# Side-chain substitutions in a minibinder against a Nitrospirota ferredoxin

The target was a 2Fe-2S ferredoxin from Nitrospirota, a type of small iron-sulfur protein that carries electrons. The site was an acidic surface made of short helices, strands and the loops between them.

Target sequence: MSMPHVTFLHSQGRSGSVPRNTTLLDAAKELGFPLNHDCGGNASCTTCRVEVQSGGEHLSEIDFEEQDLLDREALSEPWHRLGCQAKVLGDVIVKVPETKWAAPTTEKSEAQGVDIR

Starting binder, 73 residues: HIKMMKKIVKKLIKILEKKYKKIMNYLKSTGLASPEERYYIKRIFIREKRKLQRILERLDKLEKKLKKKKHHN

Predicted starting complex, target first:
Amino acid sequence: MSMPHVTFLHSQGRSGSVPRNTTLLDAAKELGFPLNHDCGGNASCTTCRVEVQSGGEHLSEIDFEEQDLLDREALSEPWHRLGCQAKVLGDVIVKVPETKWAAPTTEKSEAQGVDIR
Amino acid sequence: HIKMMKKIVKKLIKILEKKYKKIMNYLKSTGLASPEERYYIKRIFIREKRKLQRILERLDKLEKKLKKKKHHN
Repeated sequence: MSMPHVTFLHSQGRSGSVPRNTTLLDAAKELGFPLNHDCGGNASCTTCRVEVQSGGEHLSEIDFEEQDLLDREALSEPWHRLGCQAKVLGDVIVKVPETKWAAPTTEKSEAQGVDIR
Repeated sequence: HIKMMKKIVKKLIKILEKKYKKIMNYLKSTGLASPEERYYIKRIFIREKRKLQRILERLDKLEKKLKKKKHHN
């Protein structure tokens, strides 16, 4: 069984193979890549979020708690995952976003929360 | 009123699941979407289903609250 290859797109970008079922957060630690994790990997904040560029089907399935947090934080786009929750099952490329919190909620996203269907 | 709303939300969830299955079967059989593209469609489905489930959870809580008020009276 080949080990999954993970690529972190960043100015200090790293890539490498990690054991199957390693979280993206732990994979980044093993590769010596700084990834923010204010919540300690407990899915209570979004500082460990990544943007999947390819291979999202090779990550563990998102559960409802992760989806709820992403929705609550206005990060509902399908390429968002929390690095502390997403386990690597196959090759994946992710972009590490800016570590700074730029916190404007989008009014357009809030409007669609009415859920007309 | 709450029981009717719950029935409507449950029906919407079933409709969403049925549409998702139909779309995914079509895309798989025709090859019109890559596995990656199908993953993004799956993520959109999960997101929309979860929104409906949260509404159902709020309705459940409201129903229990009204039962306690009714029993108290």

The binder laid its second helix across this site. Each candidate was made from the best design so far, called the template, and compared with it. All structures here, and every gain, loss or tie in binding, were computed rather than measured.

## Arg50 to Lys

With Arg50 to Lys, the binder's predicted association with the target deteriorated sharply. Arg50 had rested against target Phe64, Gln67 and Asp68, forming a salt bridge with the aspartate, and the candidate could not be placed reliably. Lysine keeps the charge, so arginine's reach or flat guanidinium group probably mattered.

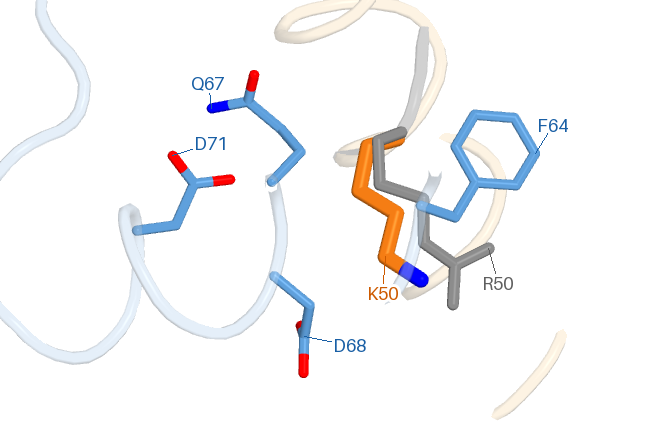
Binder Arg50 (gray) to Lys (orange), with target Phe64, Gln67, Asp68 and Asp71 in blue. The close-ups each come from a single predicted structure, whose polar contacts are dashed; only those that persist from model to model count as bonds in the text.

## Ile46 to Ala and Arg50 to His

Ile46 to Ala with Arg50 to His was computed to reduce affinity greatly. No dependable binding mode emerged. Alanine may have been too short to replace Ile46 against target Ile62, and histidine is a poor salt-bridge partner for target Asp68, but the effects could not be separated.

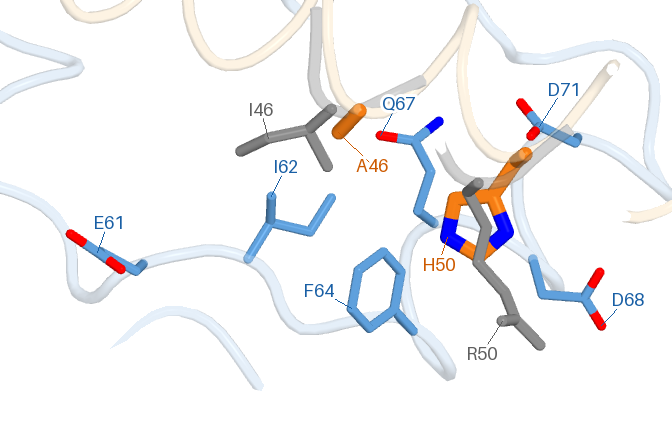
Ile46 to Ala and Arg50 to His, with target Ile62, Phe64, Gln67 and Asp68.

## Tyr39 to Phe and Arg50 to Gly

Carrying Tyr39 to Phe and Arg50 to Gly, the binder was predicted to be far weaker than the template. Its position became uncertain. The pair removed a hydroxyl from the ring lying against target Gly56 and Glu57, along with the whole side chain at binder position 50, and either loss could have hurt.

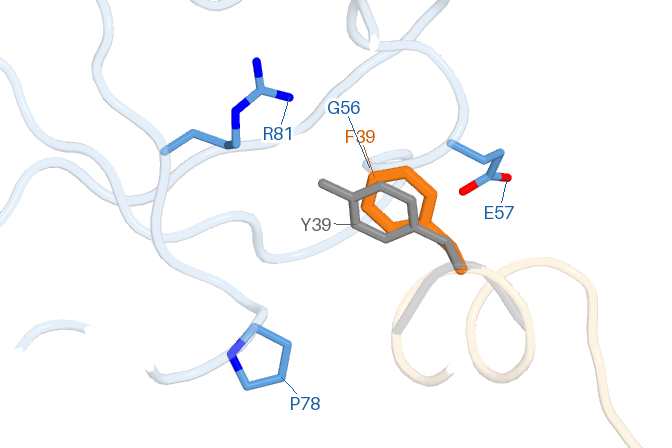
Tyr39 to Phe, laid onto the earlier design's pose, with target Gly56 and Glu57.

## Arg54 to Ser

The modelled complex bearing Arg54 to Ser was much looser than the template's. Arg54 had formed salt bridges with target Asp68 and Asp71. A short, neutral serine presumably could not replace them, and the candidate had no well-defined placement.

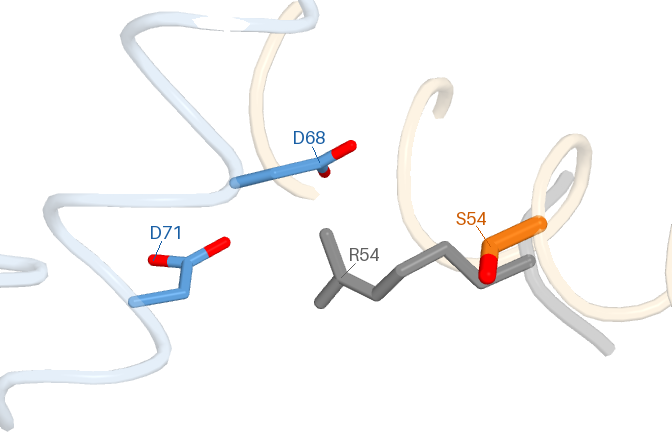
Arg54 to Ser, with target Asp68 and Asp71.

## Tyr39 to Ser and Lys51 to Glu

With Tyr39 to Ser and Lys51 to Glu, predicted association fell steeply. No convincing complex formed in the model. Serine gave up the ring that had covered target Gly56 and Glu57. Binder Lys51 had no lasting contact, although reversing its charge near an acidic surface may also have been costly.

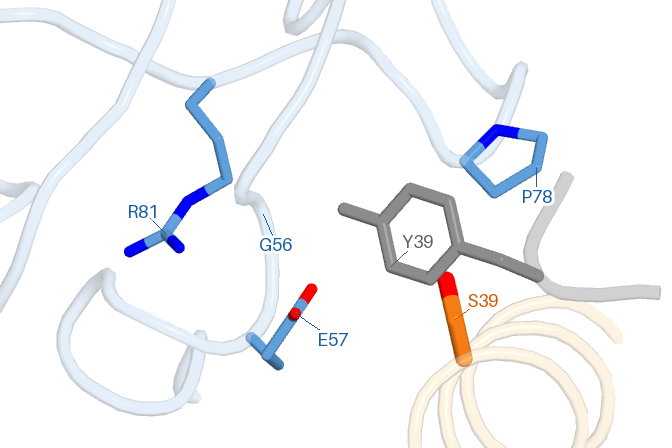
Tyr39 to Ser, with target Gly56, Glu57, Pro78 and Arg81.

## Tyr40 to Phe and Ile46 to Tyr

Tyr40 to Phe with Ile46 to Tyr was computed to enhance affinity, and this candidate became the template. Where Ile46 had touched only target Ile62, Tyr46 also reached Asp63, Phe64 and Gln67 and hydrogen-bonded to the Phe64 backbone. Binder Phe40 stayed against target Pro78 and Trp79 but lost the hydrogen bond to the Val52 backbone.

Elsewhere, binder Glu36 gained a hydrogen bond to target Ser54, binder Gln53 left target Phe64, and binder Arg50 kept its salt bridge to Asp68 with less packing. Tyr46's broader footprint was a plausible source of the gain, though neither substitution was tested alone.

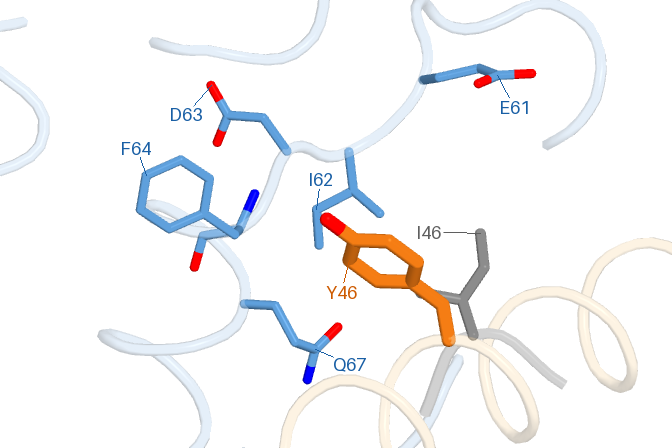
Ile46 to Tyr, with target Ile62, Asp63, Phe64 and Gln67.

## Phe40 to Tyr and His71 to Asn

Carrying Phe40 to Tyr and His71 to Asn, the binder was expected to be weaker than the new template. Tyr40 still met target Pro78 and Trp79 but did not recover its hydrogen bond, while binder position 71 made no persistent contact either way. An unsatisfied hydroxyl may have been a burden, but the contacts did not settle the cause.

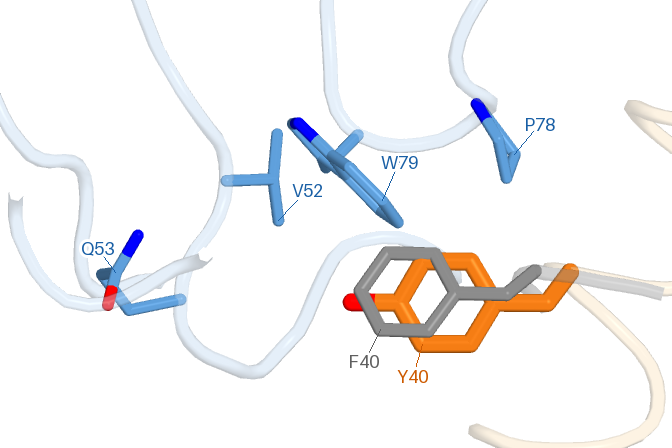
Phe40 to Tyr, with target Val52, Gln53, Pro78 and Trp79.

## Arg43 to Leu

The complex bearing Arg43 to Leu was predicted to be far looser. Arg43 had lain against target Ile62 and Pro78 and hydrogen-bonded to Gln67 and the backbones of Pro78 and His80. Leucine's side chain can make no such bonds, and the binder found no reliable position. That network apparently outweighed any repulsion from nearby target Arg81.

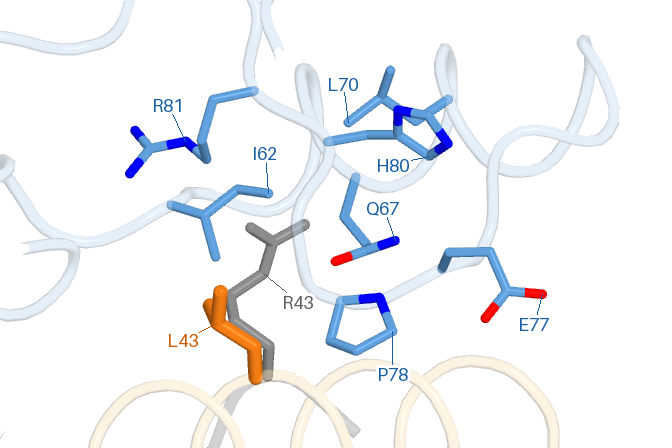
Arg43 to Leu, with target Ile62, Gln67, Pro78, His80 and Arg81.

## Arg54 to Ile

With Arg54 to Ile, modelled association worsened greatly. The salt bridges to target Asp68 and Asp71 gave way to a glancing contact with Asp68. As with serine, the likely problem was leaving these carboxylates without this positive partner.

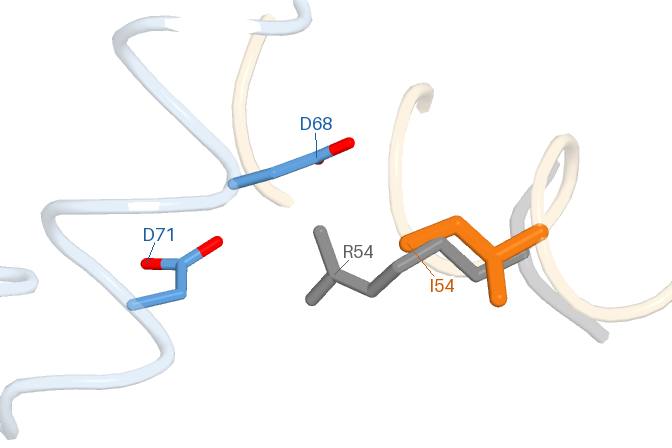
Arg54 to Ile, with target Asp68 and Asp71.

## Arg47 to Asn

Arg47 to Asn caused a large drop in computed affinity. Arg47 had leaned on target Gln67 and Ser76 and hydrogen-bonded to the Ser76 backbone. Asparagine is polar but was probably too short to do the same, and the binding mode became unclear.

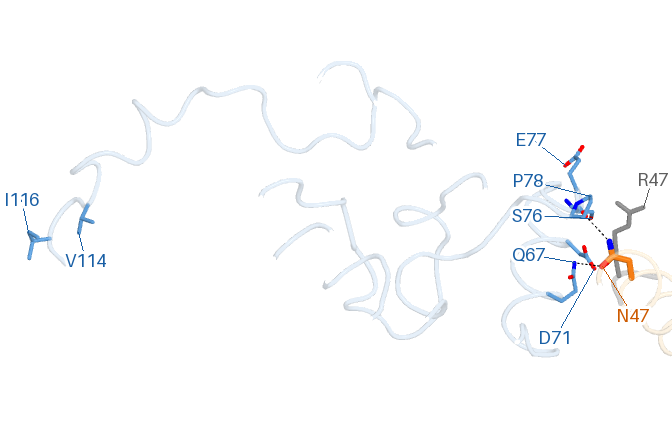
Arg47 to Asn, with target Gln67, Asp71, Ser76 and Glu77.

## Tyr39 to Phe

Carrying Tyr39 to Phe alone, the binder was predicted to be much weaker than the template. The ring stayed on target Gly56 and Glu57 but lost Val52, while binder Arg50 regained its packing against target Asp68. The hydroxyl evidently mattered, although these small shifts did not explain so large a loss.

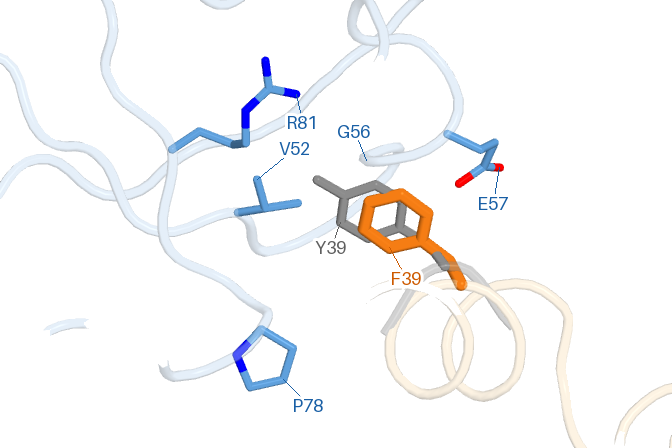
Tyr39 to Phe, with target Val52, Gly56, Glu57 and Arg81.

## Glu48 to Gly

The complex bearing Glu48 to Gly was expected to be looser than the template's. Neither residue held a stable contact with the target, so the cause was probably indirect. Glycine favors helices poorly and may have destabilized the one carrying the interface.

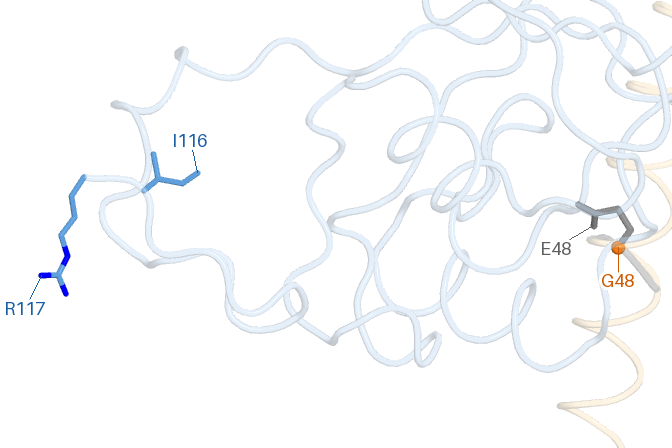
Glu48 to Gly, with target Ile116 and Arg117.

## Arg47 to Phe

With Arg47 to Phe, predicted association deteriorated severely. The candidate could not be positioned with any certainty. Phenylalanine offers bulk but no side-chain donor for the target's Ser76 backbone. Together with the asparagine result, this suggested a need for both length and a polar, perhaps charged, tip.

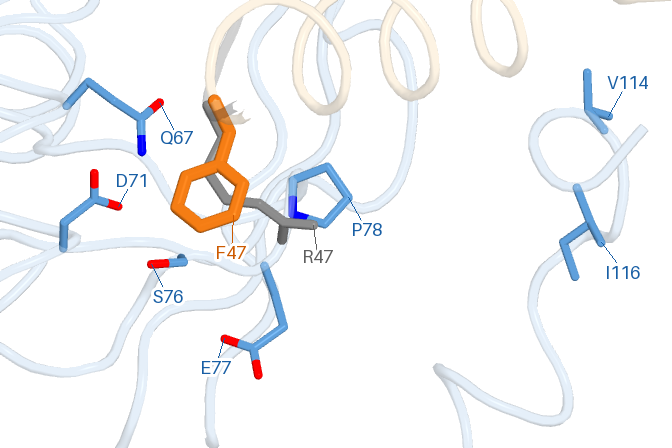
Arg47 to Phe, with target Gln67, Asp71, Ser76 and Glu77.

## Tyr46 to Arg and Glu48 to Leu

Tyr46 to Arg with Glu48 to Leu was computed to be strongly affinity-reducing. No trustworthy arrangement emerged. Losing the ring that spanned target Ile62, Asp63, Phe64 and Gln67 was a likely cause, though Leu48 may have contributed. Extra positive charge did not compensate, even on this acidic site.

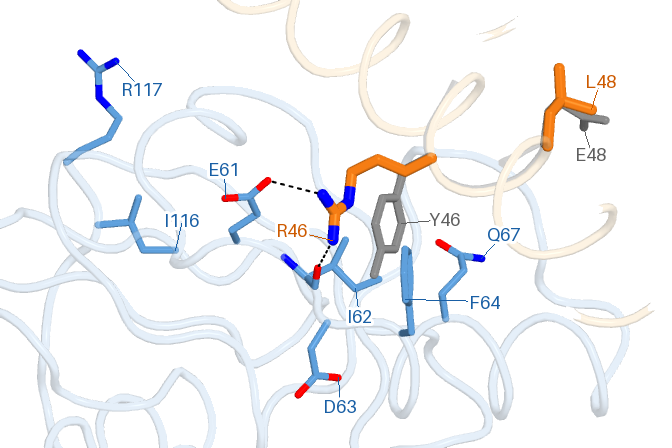
Tyr46 to Arg and Glu48 to Leu, with target Ile62, Phe64, Gln67, Ile116 and Arg117.

## Tyr39 to Ser and Glu48 to Asp

Carrying Tyr39 to Ser and Glu48 to Asp, the binder was modelled as far weaker than the template. Its placement was unresolved. Serine could hardly cover target Val52, Gly56 and Glu57 as tyrosine had, and aspartate suits helices less than glutamate, so both may have played a part.

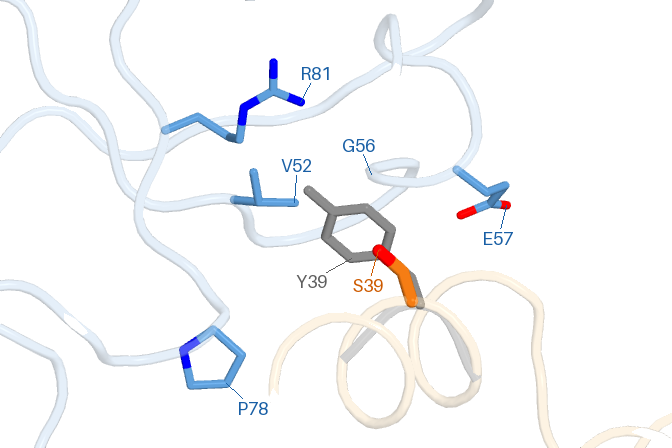
Tyr39 to Ser, laid onto the earlier design's pose, with target Val52, Gly56 and Glu57.

## Glu36 to Thr

The complex bearing Glu36 to Thr was predicted to be tighter, and this candidate became the template. Glu36 had hydrogen-bonded to target Ser54, whereas Thr36 only grazed Gln53, Ser54, Gly55 and Glu57. Binder Phe40 also gained contact with target Val52. That closer fit, or less negative charge near target Glu57, may have outweighed the lost bond.

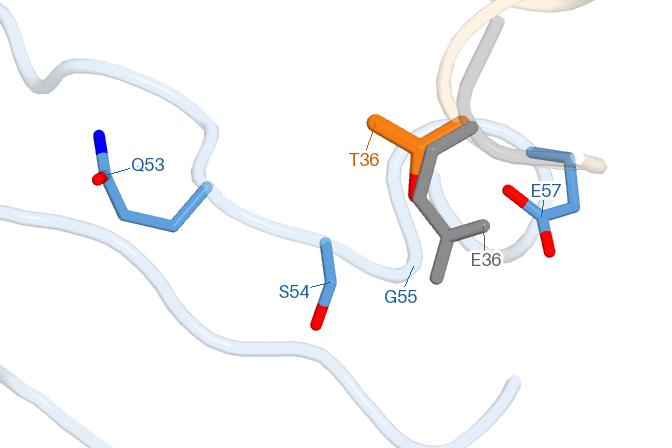
Glu36 to Thr, with target Gln53, Ser54, Gly55 and Glu57.

## Lys22 to Arg and Pro35 to Ala

With Lys22 to Arg and Pro35 to Ala, predicted association held about level, and the template was kept. Binder position 22, in the first helix, had no regular contact with the target, and Ala35 brushed target Glu57 just as proline had.

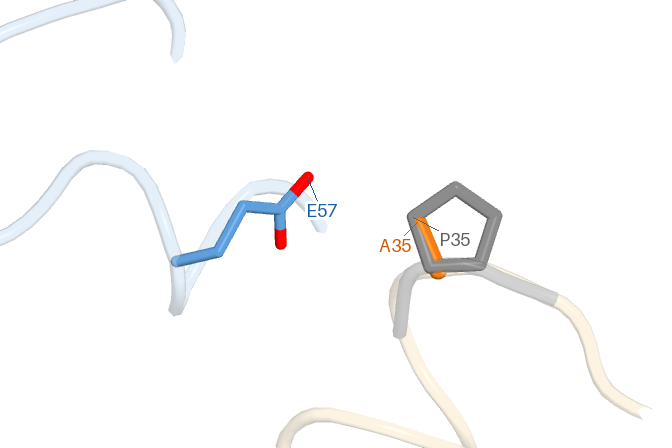
Pro35 to Ala, with target Glu57.

## Phe40 to Tyr and Arg54 to Gln

Phe40 to Tyr with Arg54 to Gln greatly reduced computed affinity. Gln54 hydrogen-bonded to target Asp68, but the salt bridges were gone, and binder Arg50 lost its packing against target Gln67. Binder Tyr40 and Tyr46 gained hydrogen bonds to the backbones of target Val52 and Ile62, respectively. The other substitutions at position 54 made its lost charge the main suspect, without clearing Tyr40.

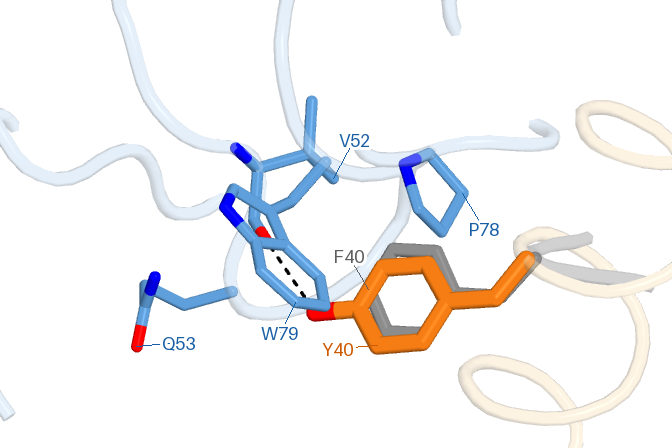
Phe40 to Tyr, with target Val52, Gln53, Pro78 and Trp79.

## What the target wants from a binder

The best design carried Glu36 to Thr, Tyr40 to Phe and Ile46 to Tyr. It was predicted to bind far better than the start, with a confidently modelled interface.

Final sequence: HIKMMKKIVKKLIKILEKKYKKIMNYLKSTGLASPTERYFIKRIFYREKRKLQRILERLDKLEKKLKKKKHHN

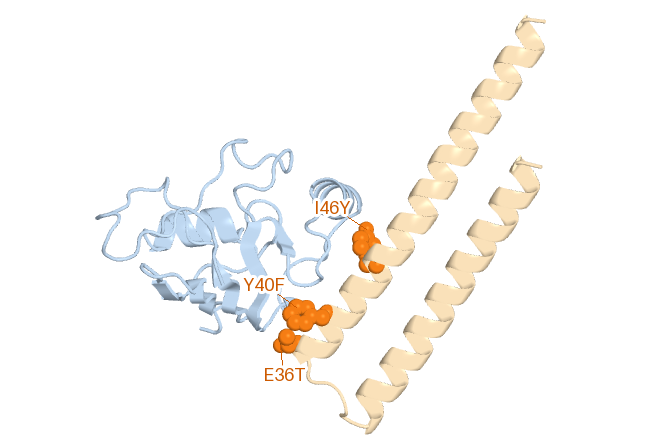
The final complex, with the target pale blue, the binder pale orange and the side chains changed from the start as orange spheres.

The predictions favored a row of arginines along one face of the binder's helix. Arg43 and Arg47 reached the target backbone at Ser76, Pro78 and His80, while Arg50 and Arg54 supplied salt bridges to the Asp68 and Asp71 patch. Every candidate that replaced one fared far worse, even with lysine at 50.

They also favored aromatic rings on the binder: tyrosine, hydroxyl included, at 39, and the jointly introduced Phe40 and Tyr46, which covered the target around Pro78 and Phe64, respectively. At binder position 36, small, neutral threonine was preferred to glutamate. Binder Lys42 paired with target Glu61 and binder Ile44 touched target Pro78, but neither was varied.

On these predictions, the things to avoid were shortening or neutralizing the arginines, trimming Tyr39, and putting glycine in the binding helix, even at a position with no direct hold on the target.